# Reshaping a minibinder against a flavodoxin family protein

The binder covers a patch made mostly of loops on a flavodoxin family protein from Actinomycetota. One loop offers hydrophobic side chains and exposed backbone, and several basic residues line the edges. The binder, 94 residues long, meets this surface with its first helix and the face of its sheet.

Target: MRVLILYETRRGFTLTVARAIRDELQRRGILATTAPLRSVDDGTVVAADALIVGTWVKGAIVAGVGPALGVQEGIARLPSLEGKRAAVFCTCDVAPRNTLDVLAVWLRRRGAEVTVGETFKRRKSLRQVPRFVDVVLEAFARAQANA

Starting binder: NNIVELGSSSYEVELEGGYKAKVYVHKYIDLEEGEDVVEAYVIYPDNPEVREDIKDFIEQIKDDIEDNGMEYEIERFEEDGLRVVFFRARKRLQ

This is the structural model for those sequences.
């Protein structure tokens, strides 16, 4: 199984979480790579069996809380995600609101089977990574068995 | 008389220890000054467990305001076990 982790980052925290997820997958013997959502090439996406997509959380009182600007269009520019399993994550200081649900809707519109999501708060995110990977791999295995 | 209300909303934010902050947002146009205005109240318990979360949330709010090209003022109040942070953000109409 080849896992591609796509991210949009503001100050590097989302990238840090993406790399921690990659390293944990690799420690478990799973082929995993990271790429920026905005610059990933189509061939890399097509070759992946599963995606993990992460964004920082924009907004609070002026803009609505949700995925970072540009993420919707970044997902829309991807090749078809039919036949791919997906998981989502977001990074925030405190208030993620419905960011994961919105991100999942966009990926499902491209054909992905979005299974699970997790919020990483800046002060706690790395401690959550092994558990998140457990949940993701269990969900991906379940989705594959039902295909 | 010189205000055009654009809407009000509210939401809750989960904090450490099972506490919650309440966020109230009011948006309007100030016709006299020719500005878009966003005012917000963040209301939370005066409890040490939530202080770092609130500090982080204030930074999220500041980022949001700045990302939208607005300038802002911030005021803080305390009353009867509750703390309030008030924001007023403004941007001139184009």
């Amino acid at each position: 199984m080849r896992v591609l982790i796509l991210y949009e980052t503001r100050r590097g925290f989302t990238l840090t979480v993406a790399r921690a997820i990659r390293d944990e997958l690799q420690r478990r013997g799973i082929l995993a790579t990271t790429a920026p959502l905005r610059s990933v090439d189509d061939g890399t996406v097509v070759a992946a069996d599963a995606l993990i997509v992460g964004t920082w959380v924009k907004g609070a009182i002026v803009a609505g809380v949700g995925p970072a600007l540009g993420v919707q269009e970044g997902i829309a520019r991807l090749p078809s995600l039919e036949g791919k399993r997906a998981a989502v994550f977001c990074t925030c200081d405190v208030a993620p609101r419905n960011t994961l649900d919105v991100l999942a809707v966009w990926l499902r519109r491209r054909g992905a089977e979005v299974t699970v999501g997790e919020t990483f708060k800046r002060r706690k995110s790395l401690r959550q990574v092994p558990r998140f990977v457990d949940v993701v791999l269990e969900a991906f295995a379940r989705a594959q068995a039902n295909a | 008389n010189n205000i055009v209300e654009l809407g009000s909303s509210s939401y809750e934010v989960e904090l450490e220890g099972g506490y919650k902050a309440k966020v109230y947002v009011h948006k309007y146009i100030d016709l006299e000054e020719g500005e878009d205005v966003v005012e917000a109240y963040v209301i939370y318990p005066d409890n040490p467990e939530v202080r770092e979360d609130i500090k982080d949330f204030i930074e999220q709010i500041k980022d949001d305001i700045e990302d939208n090209g607005m300038e802002y003022e911030i005021e803080r109040f305390e009353e009867d076990g509750l703390r309030v942070v008030f924001f007023r953000a403004r941007k001139r109409l184009q």

At the outset, the binder's V25, V38, A40, I61 and I65 gather around the target's I61. The binder's Y11, K27, Q60 and D64 hydrogen-bond to target backbone, mainly from G59 to A63, while its V13 and F57 rest on the target's V94 and A95. Acidic binder residues pair with the target's R10, R11, R123 and K124. Both chains have an isoleucine at position 61, so keep the two apart.

All structures and outcomes here are computed predictions, with no laboratory measurement behind them. Each variant is made from the best design so far and compared with it.

## E16→R + I65→W

E16→R + I65→W is computed to be strongly unfavorable. The binder's E16 had a salt bridge with the target's K124, and its I65 lay against the target's I61. Arginine could repel the lysine and tryptophan could crowd the isoleucine, but the model cannot place this variant reliably, so both explanations are conjecture.

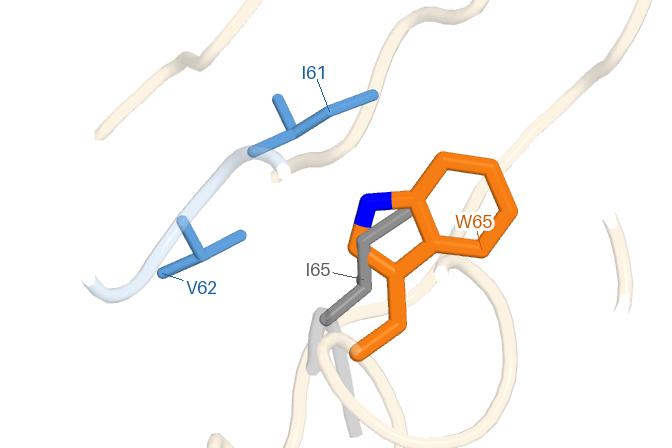
I65→W near the target's I61 and V62, with the old side chain gray, the new one orange and target residues blue. In every panel, a dashed line is a polar contact in that particular model; the discussion ignores those that don't recur across predictions.

## Y11→F + A40→L + E52→Y + I65→L

With Y11→F + A40→L + E52→Y + I65→L, the design is far less likely to bind, by the model. The binder's F11 and L40 touch the target's I61, Y52 still meets its R123, and L65 only grazes its V62. The binder loses the hydrogen bonds from Y11 and K27 to the target's A60 and V62 backbone. These losses may matter, though no single replacement can be blamed.

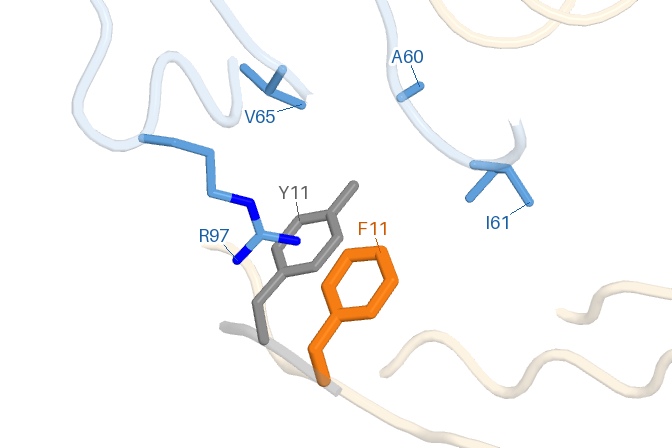
Y11→F with the target's A60, I61, V65 and R97.

## V23→L

V23→L is predicted to be harmful. In the binder's second strand, valine scarcely reaches the target's I61, whereas leucine settles against it. Meanwhile the binder's Y11 leaves the target's R97, and F57 leaves its A95. The longer side chain may buy one local contact by disturbing the wider fit.

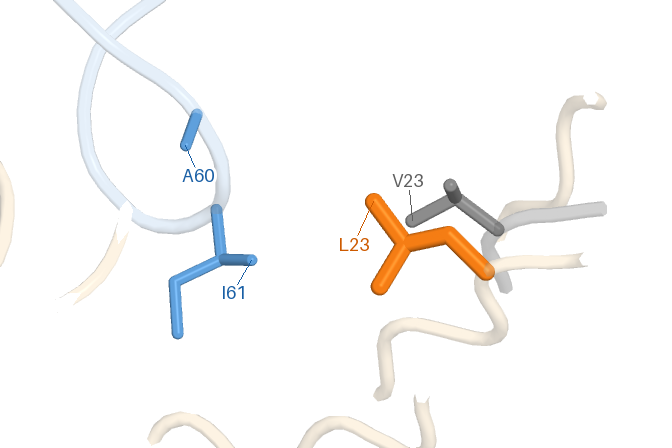
V23→L beside the target's A60 and I61.

## E59→H

E59→H is expected to help greatly. The glutamate, on the binder's first helix, has no consistent partner. Histidine just brushes the target's D93, and the binder's neighboring Q60 now rests on that aspartate too. Removing a negative charge near D93 plausibly lets the helix sit more comfortably. This becomes the best design so far.

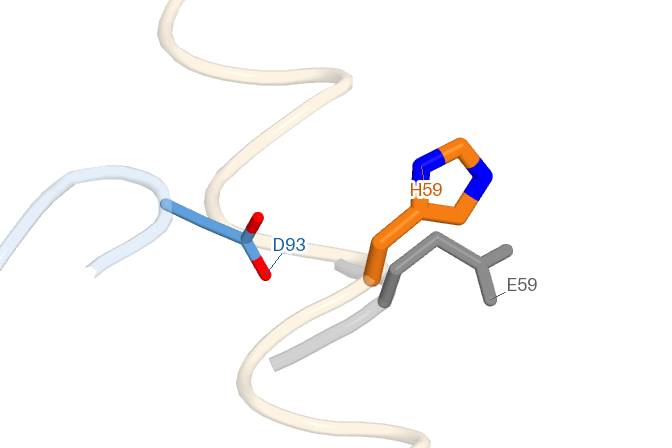
E59→H and the target's D93.

## Y11→F

Alone, Y11→F is computed to be unfavorable. The ring, on the binder's first strand, still lies against the target's R97, but without its hydroxyl it loses the hydrogen bond to the target's A60 backbone. A new contact between the binder's V38 and the target's V62 apparently does not compensate.

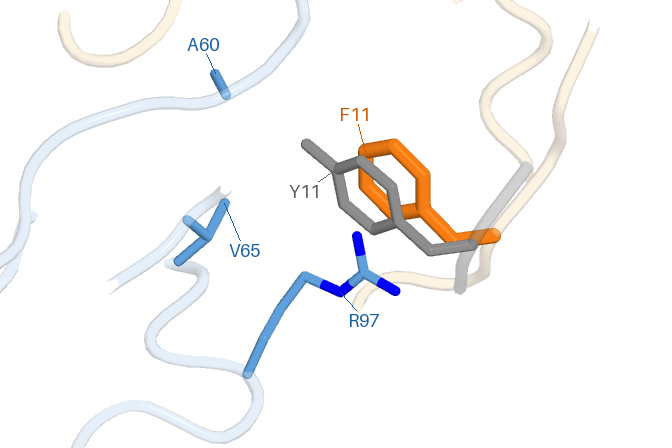
Y11→F with the target's A60, V65 and R97.

## E14→D

E14→D is predicted to be harmless, with no real gain. Either acid on the binder's first strand only skims the target's V94 and K121, so shortening the side chain changes little. The binder keeps E14.

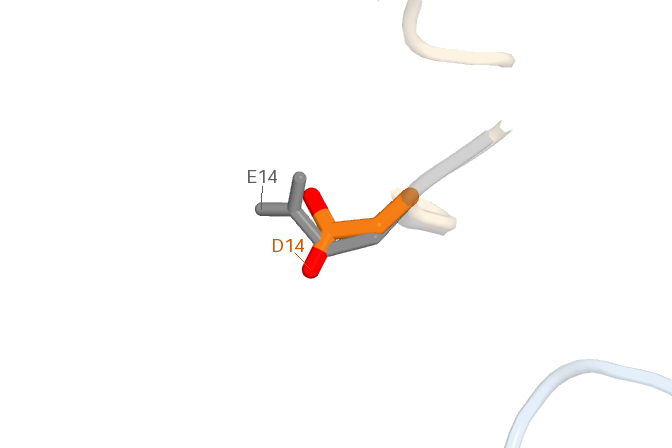
E14→D, with no target residue near enough to draw.

## K27→H + E52→I + Q60→L + D63→S

The model makes K27→H + E52→I + Q60→L + D63→S much less likely to bind, and finds no dependable pose. Previously, the binder's K27 hydrogen-bonded to the target's V62 backbone, Q60 to the backbone of its G59, V94 and A95, and D63 paired with its R10 and R11. E52 only grazed the target's R123. Leucine cannot make glutamine's side-chain bonds and serine lacks aspartate's charge, so the combined loss of polar contacts is a likely cause.

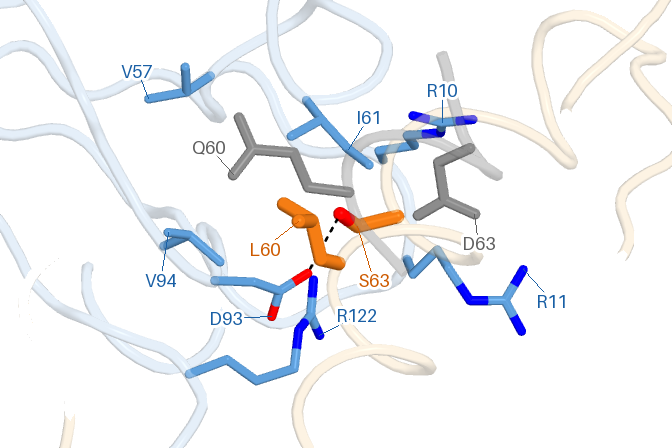
Q60→L and D63→S with the target's R10, R11, V57, I61, D93, V94 and R122.

## Y11→L + E14→M + Q60→L + I61→K

Y11→L + E14→M + Q60→L + I61→K is expected to hurt badly. The binder gives up the hydrogen-bonding groups of Y11 and Q60, and puts a charge where its I61 met the target's hydrophobic A60 and I61. The binder's E14 had little contact to lose. Without a reliable pose, the individual effects cannot be traced.

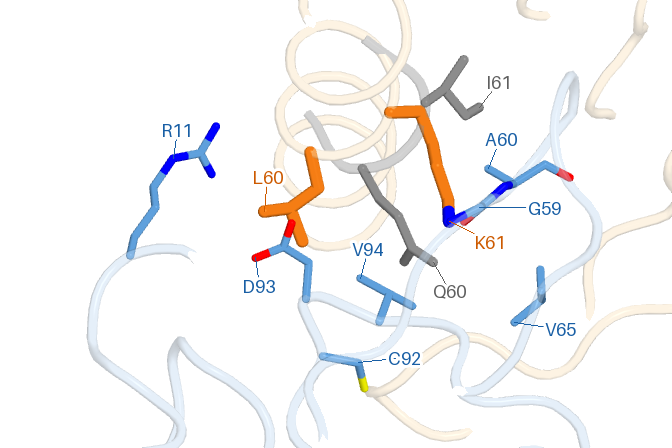
Q60→L and I61→K, laid onto the earlier design's pose, with the target's R11, G59, A60, V65, C92, D93 and V94.

## I61→Y

I61→Y is predicted to be very harmful. Like the isoleucine, the binder's tyrosine contacts the target's A60 and I61. However, the binder's Y11 loses both its A60 hydrogen bond and its R97 contact, V13 leaves the target's A95, and D56 approaches the target's similarly charged D93. The ring seems too bulky, displacing contacts around it.

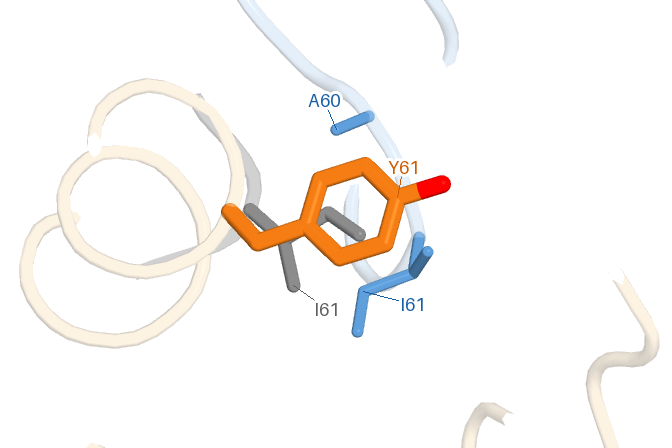
I61→Y against the target's A60 and I61.

## V38→M + I61→Y

V38→M + I61→Y is computed to be highly unfavorable. Both original binder residues touched the target's I61, and both replacements are larger. No trustworthy pose emerges. Tyrosine alone already carries a large predicted penalty, so methionine offers no rescue, and its own effect remains unknown.

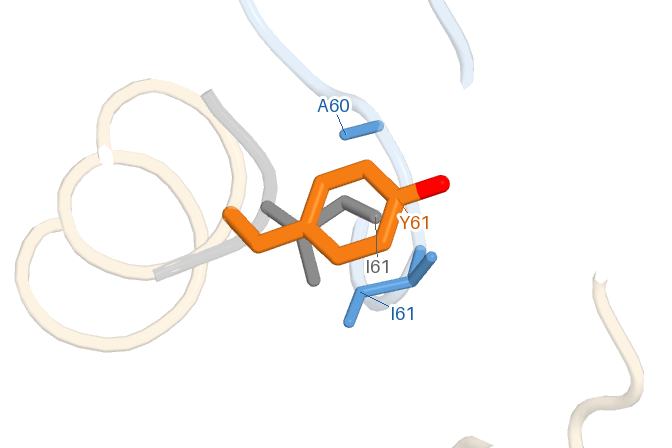
I61→Y from the paired replacement, with the target's A60 and I61.

## E16→S + A40→F + I61→M + D63→P

After E16→S + A40→F + I61→M + D63→P, binding is far less likely, by the model. The binder loses the acids that paired with the target's K124, R10 and R11, while positions 40 and 61, both facing the target's I61, change shape. Proline may also distort the helix. The placement is too uncertain to separate these possibilities.

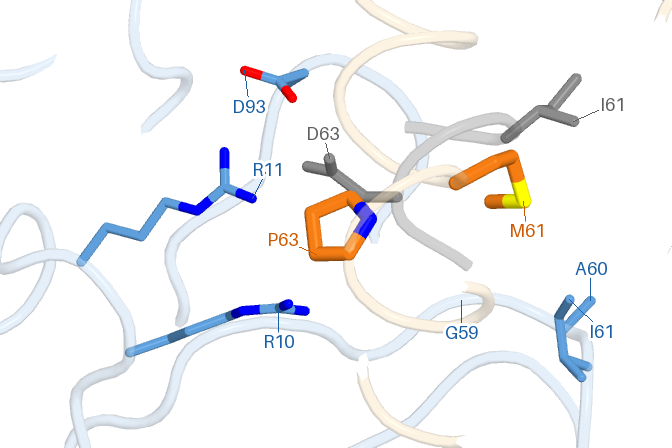
D63→P and I61→M with the target's R10, R11, G59, A60, I61 and D93.

## E52→R

E52→R is expected neither to help nor to hurt. In the best design so far, this helix glutamate makes only glancing contact with the target's R123. Arginine brings a like charge close without an evident penalty, perhaps because flexible side chains at the rim can adjust. E52 stays.

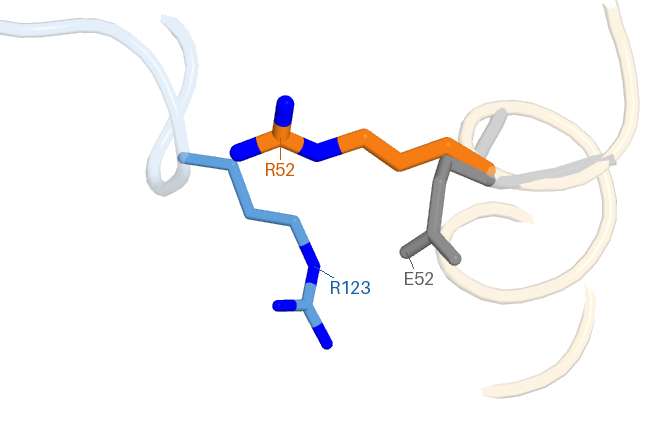
E52→R and the target's R123.

## D36→F

D36→F is computed to be neutral. Neither side chain, on the binder's third strand, contacts the target consistently. The binder's F87 does come to rest on the target's I61, but this brings no clear advantage, and the replacement is not kept.

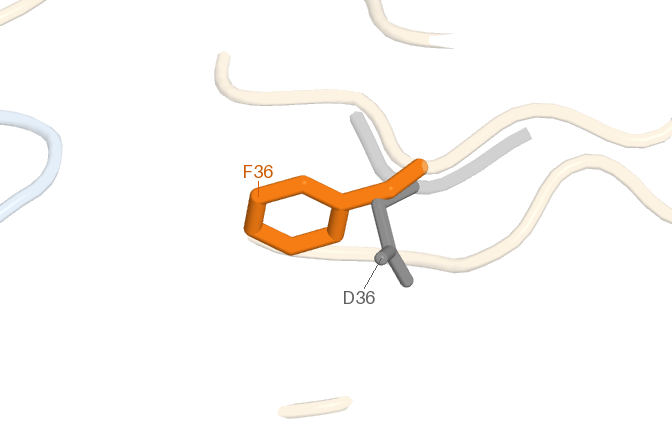
D36→F, with no target residue within drawing range.

## F87→Y + A89→I

F87→Y + A89→I is predicted to be helpful. On the binder's fifth strand, F87 only brushed the target's I61 and A89 had no steady contact. Now Y87 lies against the target's I61, and I89 reaches both I61 and V62. The binder's V13 and D53 gain contact with the target's V94, although V38 and I65 lose the target's I61. This strand apparently has room for more bulk, but the credit cannot be divided. Both replacements join H59 in the best design so far.

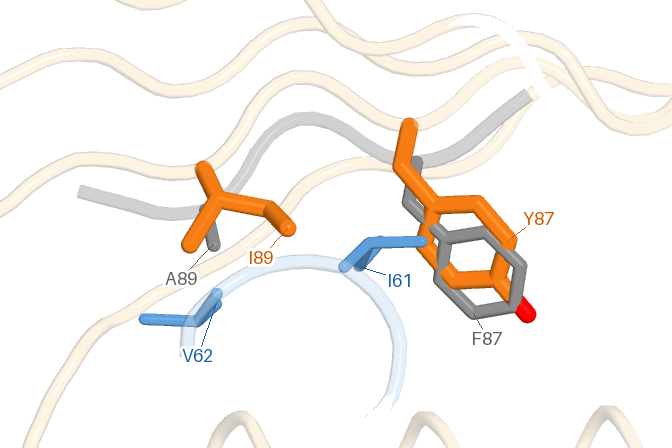
A89→I and F87→Y beside the target's I61 and V62.

## E14→D

On this updated background, E14→D is predicted to be harmless and no more. The binder's side chain remains at the fringe of the target's V94 and K121 at either length. The design is left unchanged.

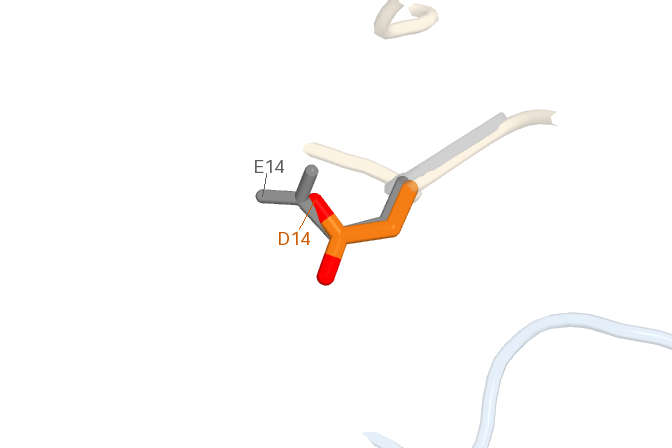
E14→D, with no target residue close enough to show.

## H59→E

The reversion H59→E is expected to hurt severely. By now, the binder's histidine both rests on the target's D93 and hydrogen-bonds to it. Glutamate hardly touches that residue and cannot normally donate the bond. Together with the forward replacement, this suggests that D93 prefers a donor here to another acid. H59 is retained.

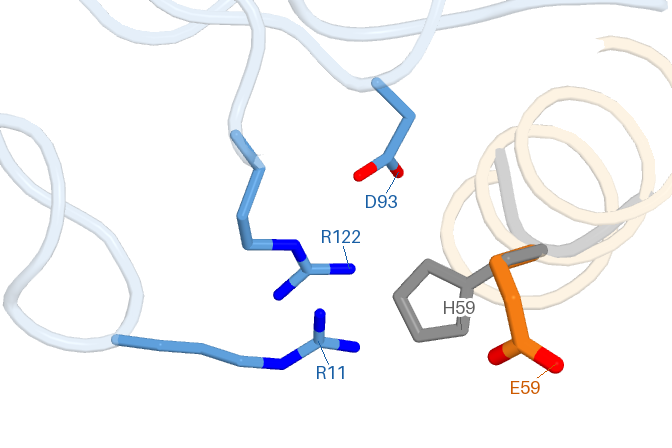
H59→E with the target's R11, D93 and R122.

## S8→R + E14→D + V25→I + I61→V

S8→R + E14→D + V25→I + I61→V is computed to be favorable. The binder's position 8 makes no steady target contact before or after, and position 14 remains peripheral. The binder's larger I25 still touches the target's I61, and its smaller V61 keeps both A60 and I61. The binder's Y11 and F57 now also rest on the target's A60. Redistributing volume may let the loop seat better, though none of the four is shown to be responsible. All are carried forward.

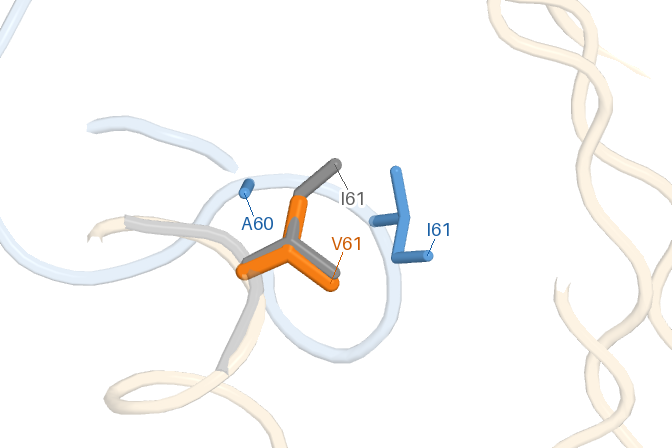
I61→V against the target's A60 and I61.

## The resulting design

The best design overall carries S8→R + E14→D + V25→I + E59→H + I61→V + F87→Y + A89→I. Its interface is modelled with confidence, and it is predicted to be much more likely to bind than the starting design.

Final binder: NNIVELGRSSYEVDLEGGYKAKVYIHKYIDLEEGEDVVEAYVIYPDNPEVREDIKDFIHQVKDDIEDNGMEYEIERFEEDGLRVVFYRIRKRLQ

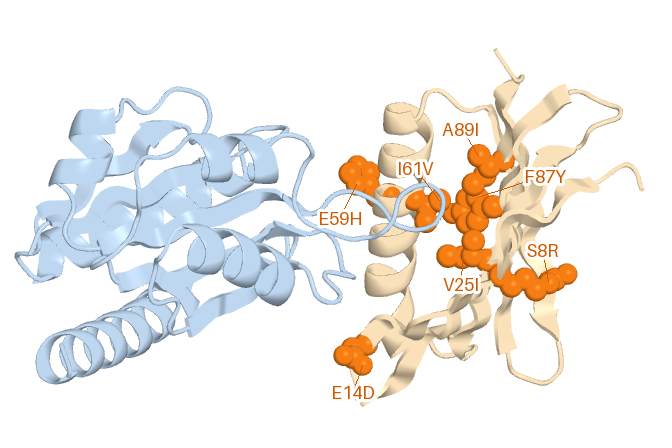
The final complex, with the target pale blue, the binder pale orange and side chains that differ from the start as orange spheres.

## What this target wants

The predictions favor a close-fitting hydrophobic cradle for the target's A60, I61 and V62. The binder supplies it with compact side chains at 25, 38, 40 and 61, plus Y87 and I89, while V13 and F57 cover the target's V94 and A95. Extra bulk is not uniformly welcome: tyrosine at binder position 61 and leucine at 23 are each disfavored.

The modelled interface also relies on polar side chains that meet exposed target backbone. The evidence is most direct for the hydroxyl of the binder's Y11. Its K27 and Q60 are replaced only in combinations and D64 is untested, but their persistent hydrogen bonds argue for keeping them.

At the edges, the predictions favor histidine over glutamate at binder position 59, opposite the target's D93. The best design keeps E16 against the target's K124, D56 against R123, and D63 and D67 against the R10 and R11 region, although none of these acids is tested alone. Binder positions 14, 36 and 52 tolerate the single replacements tried. Above all, the predictions advise against an acid at 59, crowding the target's I61, and trading backbone hydrogen bonds for hydrophobic surface.